Engineer: What surface of the target does the binder cover?

Analyst: A mostly helical face of a DUF2624 domain-containing protein from Bacillaceae, where hydrophobic side chains lie among charged and polar ones. The binder is a nanobody.

Engineer: The target sequence is MSTFIKELIAKKISQLSPEELLTYSKQYGFSITNAQAKTITTYLKTHHIDPFSADNRAKMLQELARITDLNTAKKAQKLFNEIVKSHGLESLFY

The starting nanobody is EVQLVESGGRLVRTGGSLRLSCAASGFVELILYMGWFRQAPGKEREVVAAINLEGGSTWHADFVKGRFTISRDNAKNTVYLQMNSLKPEDTAVYYCAATWEWPSRFSPRTFAYWGQGTQVTVSS

The two are predicted to dock like this:
Amino acid sequence: MSTFIKELIAKKISQLSPEELLTYSKQYGFSITNAQAKTITTYLKTHHIDPFSADNRAKMLQELARITDLNTAKKAQKLFNEIVKSHGLESLFY
Amino acid sequence: EVQLVESGGRLVRTGGSLRLSCAASGFVELILYMGWFRQAPGKEREVVAAINLEGGSTWHADFVKGRFTISRDNAKNTVYLQMNSLKPEDTAVYYCAATWEWPSRFSPRTFAYWGQGTQVTVSS
């Protein structure tokens, strides 16, 4: 798997603006506030999250539940698992 | 945070039996699978057994098939590993692990939460 592709994805995550997050979240059926979006994107920017690390993904999901609520975190969990499975991305994350 | 605490590891003779326990606490609502891994000195951590906490379906590695059984309590926050017909090659540190993901196969890379491990030693 190309390290270049992984680096591009991680960079996009760290540069995600609150406005972009609000737009994407609405597209996928999430309801988050402007304040929550700012808090989430600040977390992503300051913690340099590696989305290809199970530990980092778990910390991010737990932080999402803290910033929003458990139901929002469960929805994000389901979305991630469905995308990985439907697009055959298991080798990228394993 | 999720915390996993293993217990039950000890010294047993070849052919003996042992039951390991793992209690999960903290933010457990997102956990989908729990499992047991083991690591012998100088070897890589390998999956022994796993259980789906929602449906209760189980998976066991071929090298323990018929000898080890994973199970869970009714509250879904404790899992067990019943180990029968123990052999010296079963000597290892046994780790409890948990994940919120849907793994197509069970590997250390798919598990986010790990216990401290419990030593199992099987003497001849």
């Amino acid at each position: 798997m190309s390290t270049f592709i992984k680096e591009l994805i991680a960079k996009k995550i760290s540069q995600l603006s609150p406005e972009e997050l609000l737009t994407y979240s609405k597209q996928y059926g999430f309801s988050i506030t402007n304040a929550q979006a700012k808090t989430i994107t600040t977390y992503l920017k300051t913690h340099h999250i590696d989305p290809f690390s199970a530990d980092n993904r778990a910390k991010m999901l737990q932080e999402l539940a803290r910033i929003t609520d458990l139901n929002t975190a469960k929805k994000a969990q389901k979305l991630f698992n469905e995308i990985v499975k439907s697009h055959g991305l298991e080798s990228l994350f394993y | 945070e999720v915390q996993l605490v293993e217990s039950g590891g000890r010294l047993v003779r070849t052919g003996g039996s042992l039951r390991l326990s793992c209690a999960a606490s903290g933010f457990v609502e997102l956990i989908l699978y729990m499992g047991w891994f083991r690591q012998a000195p100088g070897k890589e951590r390998e999956v022994v057994a796993a259980i789906n906490l929602e449906g209760g379906s189980t998976w066991h590695a071929d090298f323990v098939k018929g000898r080890f059984t994973i199970s869970r309590d009714n509250a879904k926050n404790t899992v067990y590993l019943q180990m029968n017909s123990l052999k010296p090659e079963d000597t290892a540190v046994y780790y409890c692990a948990a994940t919120w993901e849907w793994p197509s196969r069970f590997s250390p890379r798919t598990f986010a939460y790990w216990g401290q491990g419990t030593q199992v030693t099987v003497s001849s």

Numbering is sequential along each chain, with no antibody scheme. How do the two meet?

Analyst: The binder's CDR1 loop covers the target around Leu61 and Leu70, while CDR3 reaches from Ala54 across Phe80 to the terminal Tyr94. Structures and outcomes here are all computed predictions, not measurements.

Engineer: How does the start fare with Trp102Asn and Arg105Asp?

Analyst: In CDR3, Trp102 rests against target Asn81 and Glu82, with a backbone hydrogen bond to Asn81; Arg105 has no lasting contact. The pair is predicted to be neutral, so the start remains the running best. Asn102 keeps both Asn81 contacts, suggesting the large ring is dispensable.

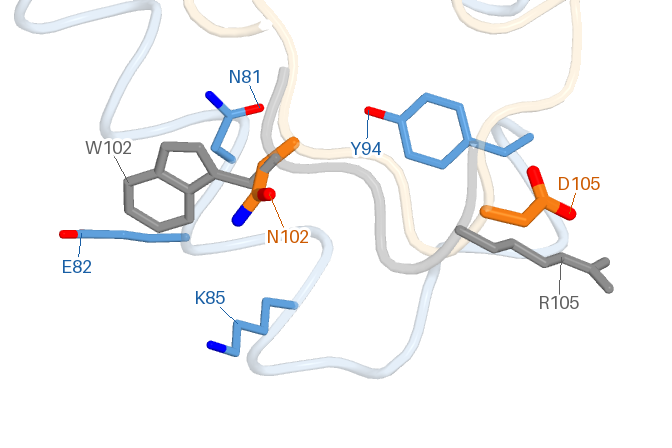
Trp102Asn and Arg105Asp, old side chains gray and new ones orange, with target Asn81, Glu82, Lys85 and Tyr94 in blue. Throughout, dashed lines are the polar contacts of just the one model drawn; the description keeps to bonds found in a majority of the models.

Engineer: What about Leu30Phe with Ala112Val?

Analyst: Leu30 in CDR1 nestles among target Leu61, Leu70, Ala73 and Lys74, its backbone bonding to Gln77. Ala112 in CDR3 touches target Ala54. The variant is predicted to bind worse and has no reliable placement. Either larger side chain might crowd its site.

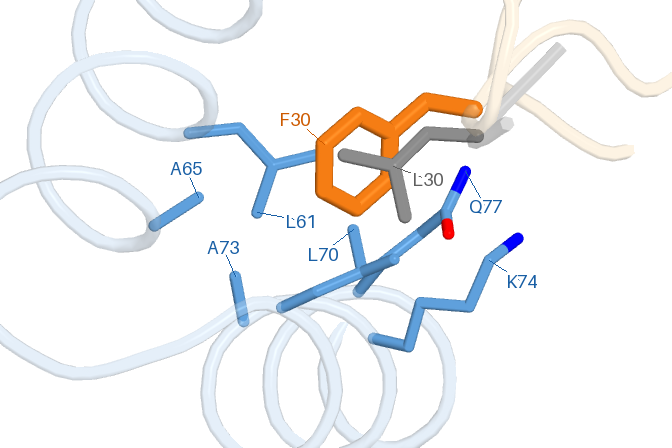
Leu30Phe among target Leu61, Leu70, Ala73 and Lys74.

Engineer: And Trp102Pro alone?

Analyst: This replaces the residue whose backbone bonds to target Asn81. It comes out behind in the prediction. The bound geometry is uncertain, but proline restricts the backbone and lacks an amide hydrogen, which could disrupt that bond.

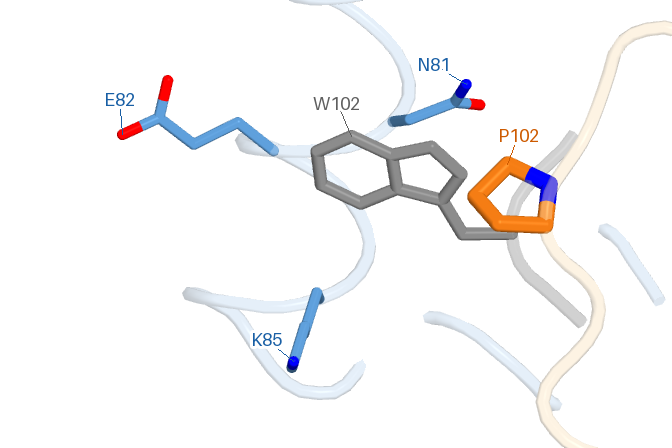
Trp102Pro beside target Asn81, Glu82 and Lys85.

Engineer: What do Phe27Tyr and Ser104Arg do?

Analyst: Phe27 in CDR1 lies against target Gln62 and Ala65, and Ser104 in CDR3 grazes Glu90. Together the substitutions are predicted to diminish binding. With no dependable structure, the contacts cannot say why.

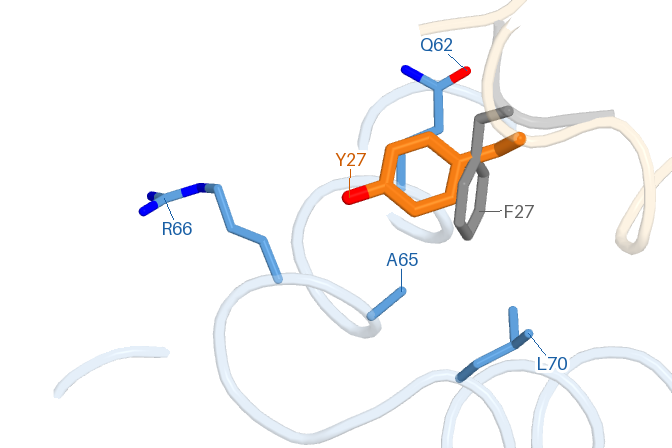
Phe27Tyr near target Gln62, Ala65 and Leu70.

Engineer: Suppose Trp100Asp comes with Ser104Pro?

Analyst: Trp100 in CDR3 covers target Ala58 and Leu61 and bonds through its backbone to Gln77; Ser104 only brushes Glu90. This variant is expected to be a much weaker binder, and its position is unresolved. A charge beside hydrophobic surface or a stiffened loop could be responsible.

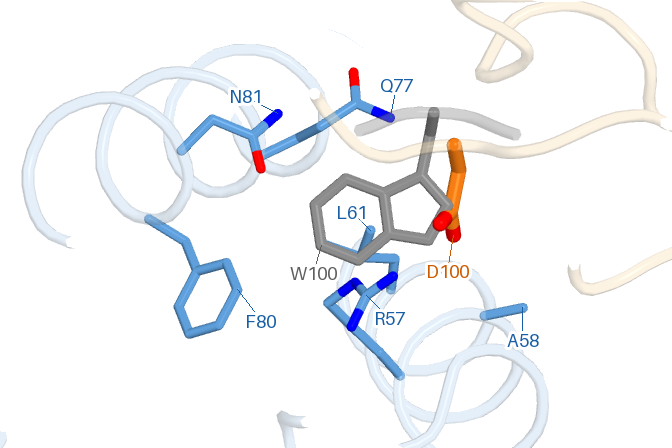
Trp100Asp with target Ala58, Leu61 and Gln77.

Engineer: How about Leu30Tyr and Arg109Phe?

Analyst: Leu30 occupies the patch around target Leu61. Arg109 in CDR3 leans on target Tyr94 and hydrogen-bonds to the backbone of Phe93 and Tyr94, though it sits near the like-charged Lys6. The pair comes out far behind in the prediction, without a trustworthy arrangement. Crowding and lost hydrogen bonds are both plausible causes.

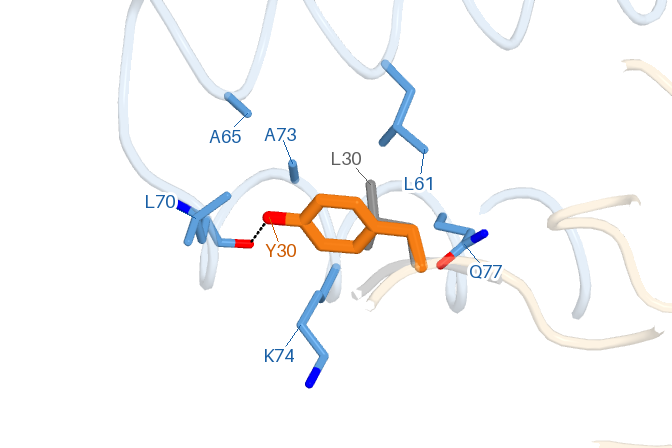
Leu30Tyr among target Leu61, Leu70, Ala73 and Lys74.

Engineer: And Glu101Gln with Ser104Thr?

Analyst: Glu101 in CDR3 forms a salt bridge with target Arg57 and touches Phe80, while Ser104 skims Glu90. The prediction is strongly deleterious. No clear binding mode emerges, but neutral glutamine cannot keep the salt bridge, which may explain the loss.

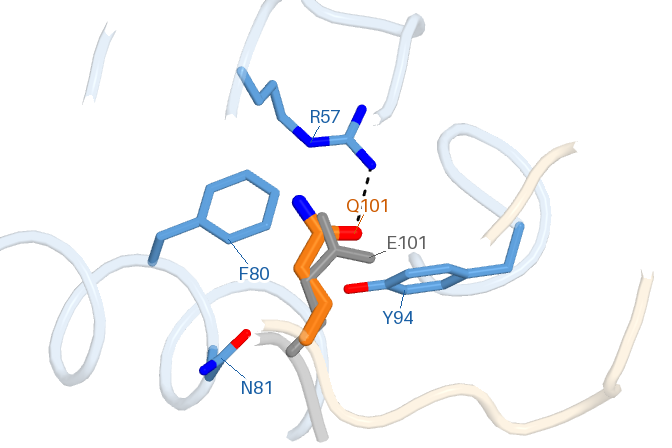
Glu101Gln beside target Arg57 and Phe80.

Engineer: What if those positions take Glu101Ser and Ser104Lys?

Analyst: The same bridge to target Arg57 and glancing contact with Glu90 are involved. This variant is predicted to bind far worse, again with uncertain geometry. Losing the acid is a shared suspect, although both variants also alter binder position 104.

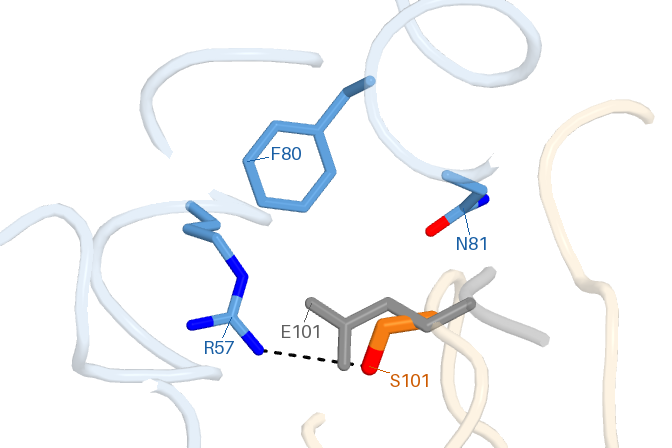
Glu101Ser beside target Arg57, Phe80 and Asn81.

Engineer: How does Trp102Tyr fare?

Analyst: It swaps the ring lying against target Asn81 and Glu82 for a smaller one, and comes out level in the prediction. Tyr102 loses the packing but retains the backbone bond to Asn81, so that packing probably contributes little.

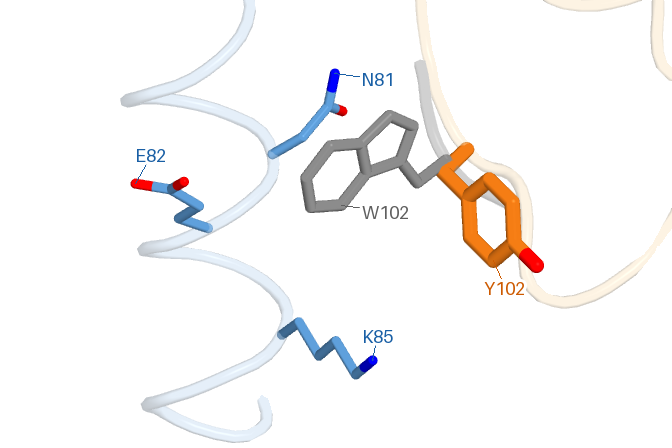
Trp102Tyr near target Asn81, Glu82 and Lys85.

Engineer: And Leu32His with Trp102His?

Analyst: Leu32 in CDR1 lightly meets target Gln77 and Asn81, next to where Trp102 sits. The combination is expected to be a weaker binder, with no settled placement. Since position 102 tolerates asparagine and tyrosine, His32 may be the cause, but it is never tested alone.

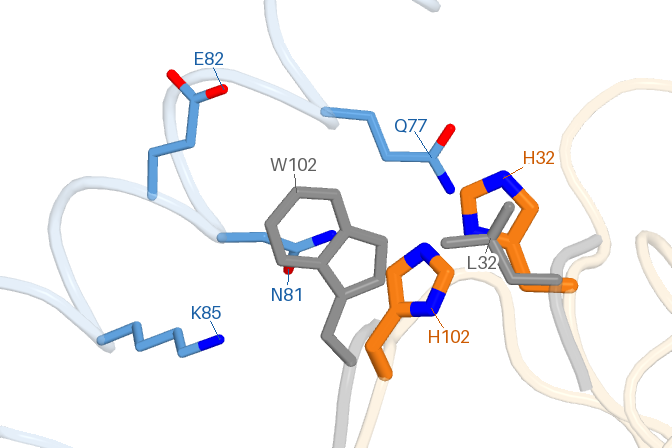
Trp102His and Leu32His with target Gln77, Asn81 and Glu82.

Engineer: What happens with Trp102Asp and Ser107Arg?

Analyst: Trp102 contacts target Asn81 and Glu82, whereas Ser107 in CDR3 has no consistent partner. The pair is predicted to boost binding and becomes the running best. Asp102 keeps the Asn81 contacts and adds a salt bridge to target Lys85; Arg107 just reaches Tyr94. The bridge, unavailable to asparagine, is the likelier reason, though the substitutions are not separated.

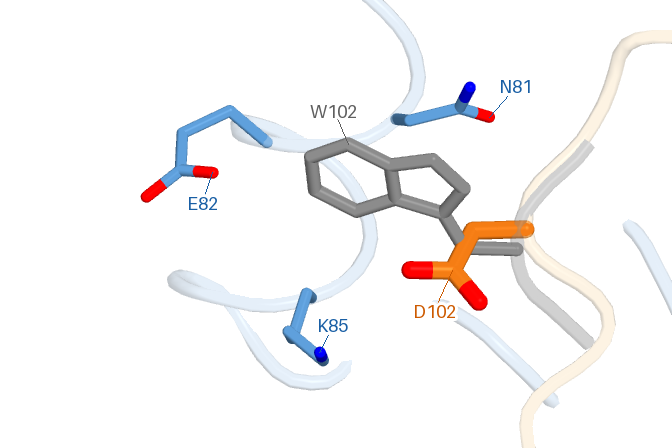
Trp102Asp beside target Asn81, Glu82 and Lys85.

Engineer: On that background, what does Trp100Asn do?

Analyst: Here Trp100 spans target Arg57, Ala58, Leu61, Gln77 and Phe80, with its backbone bond to Gln77. The substitution comes out ahead in the prediction and is carried forward. Asn100 touches only Leu61 and Gln77. Elsewhere, binder Pro103 gains contact with Tyr94 and Arg109 bonds to the Phe93 backbone, while binder Glu1 and Leu30 lose backbone bonds to Gln62 and Gln77. Perhaps a smaller, uncharged residue lets CDR3 settle differently.

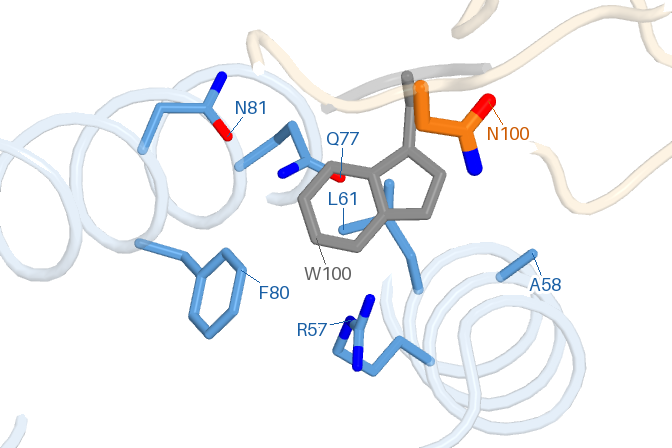
Trp100Asn with target Arg57, Leu61, Gln77 and Phe80.

Engineer: What about Leu30Val with Glu101Ser?

Analyst: Leu30 still sits in its hydrophobic patch, and Glu101 pairs with target Arg57 while touching Phe80 and Tyr94. The variant is predicted to bind much worse. The nanobody shifts: Val30 makes only a backbone bond to Gln77, and Ser101 meets Phe93. Binder Glu54 gains a salt bridge to target Lys78, but CDR3 loses contacts with Leu61, Asn81 and Tyr94. Removing two anchors together probably lets the binder slide.

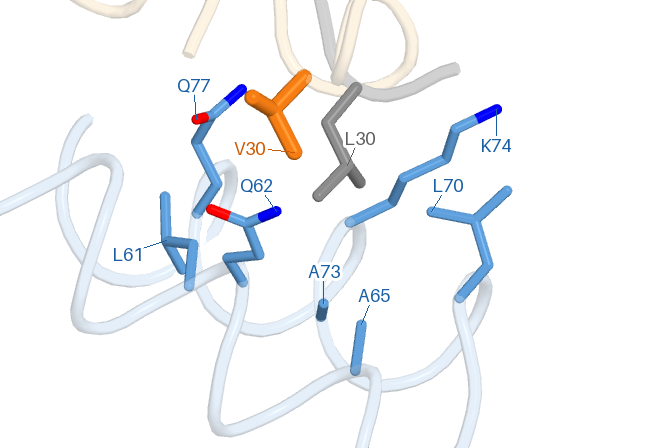
Leu30Val among target Leu61, Leu70, Lys74 and Gln77.

Engineer: And Phe27Ser with Ala112Tyr?

Analyst: Phe27 covers target Gln62, Ala65 and Leu70, and Ala112 meets Ala54. These substitutions are predicted to diminish binding greatly. Ser27 holds no stable contact, while Tyr112 hydrogen-bonds to target Asp55 and takes over Ala58 from binder Tyr113, which now bonds to Gln62. The new contacts seemingly cannot offset the lost aromatic packing, though Tyr112 could itself be disruptive.

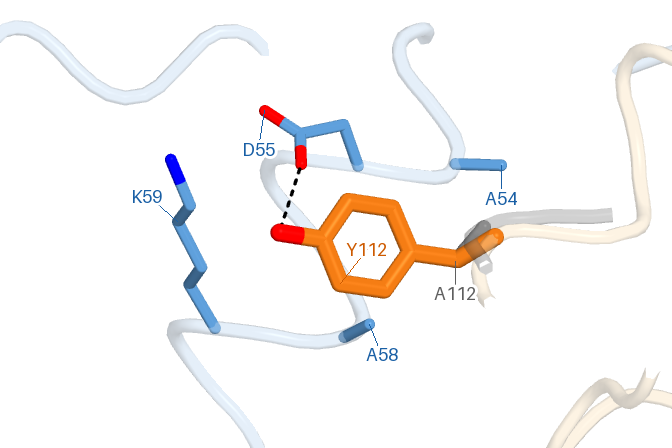
Ala112Tyr near target Ala54, Asp55 and Ala58.

Engineer: How does Asn100Asp compare?

Analyst: Asn100 rests against target Leu61 and Gln77. This single substitution falls far behind the running best in the prediction, leaving no credible bound structure. Because the shapes are so similar, charge is the likely problem: a carboxylate is costly to shield from water beside leucine. That also fits the Trp100Asp variant.

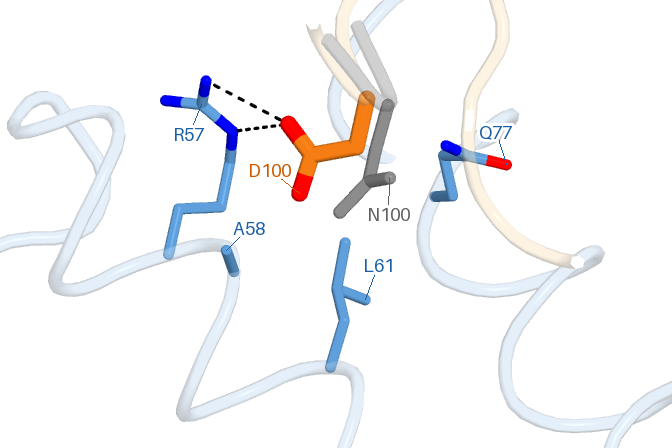
Asn100Asp with target Arg57, Ala58, Leu61 and Gln77.

Engineer: What of Pro103Met and Arg107Tyr?

Analyst: In CDR3, Pro103 touches target Tyr94, which Arg107 scarcely reaches. The pair is predicted to be beneficial and becomes the running best. Met103 contacts target Phe80, Val84, Glu90, Phe93 and Tyr94, and Tyr107 lies against Tyr94. Backbone bonds appear from binder Leu30, Asp102 and Ser104 to Gln77, Lys85 and Glu90, respectively, although Arg109 loses its bond to Phe93. Flexible methionine plausibly fills a largely hydrophobic hollow, but tyrosine may share the credit.

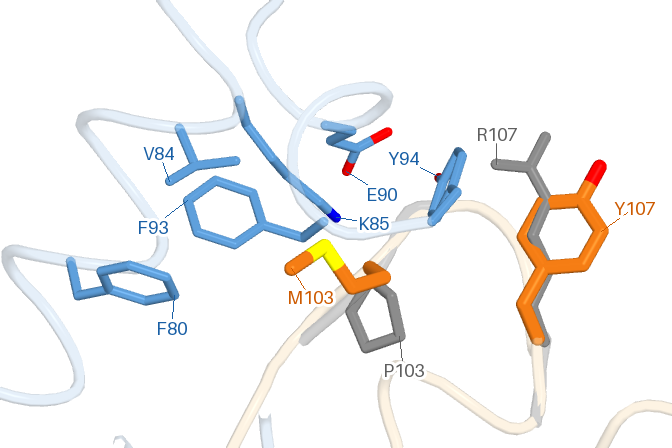
Pro103Met and Arg107Tyr with target Phe80, Val84, Phe93 and Tyr94.

Engineer: Which design is best overall?

Analyst: The one carrying Trp100Asn, Trp102Asp, Pro103Met and Ser107Tyr relative to the start, which it is predicted to far surpass in binding. Its sequence is EVQLVESGGRLVRTGGSLRLSCAASGFVELILYMGWFRQAPGKEREVVAAINLEGGSTWHADFVKGRFTISRDNAKNTVYLQMNSLKPEDTAVYYCAATNEDMSRFYPRTFAYWGQGTQVTVSS

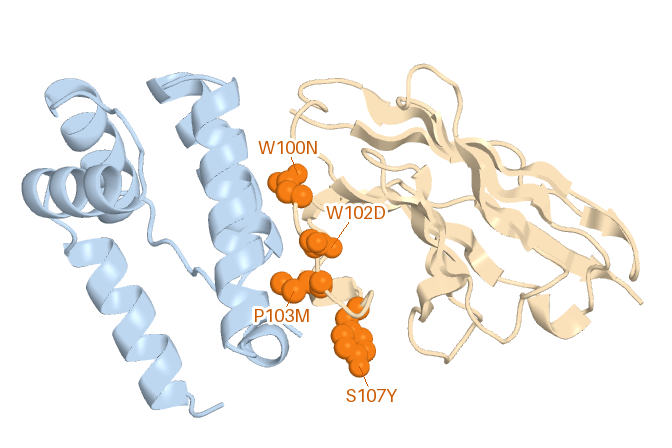
The final complex, target pale blue and binder pale orange, with side chains differing from the start as orange spheres.

Engineer: So what does this target want from a binder?

Analyst: The predictions favor hydrophobic packing supported by matched charges. In CDR1, that means phenylalanine at 27 and leucine at 30 over the target's Leu61, Ala65 and Leu70. In CDR3, they favor a small neutral amide at 100, acids at 101 and 102 facing target Arg57 and Lys85, a flexible hydrophobic residue at 103 reaching Phe80, Val84 and Phe93, and an aromatic at 107 beside Tyr94.

They argue most directly against aspartate at binder position 100 and proline at 102. Resizing Leu30 or Ala112, replacing Phe27 or Arg109, and neutralizing Glu101 also look unfavorable, though that evidence comes only from paired substitutions.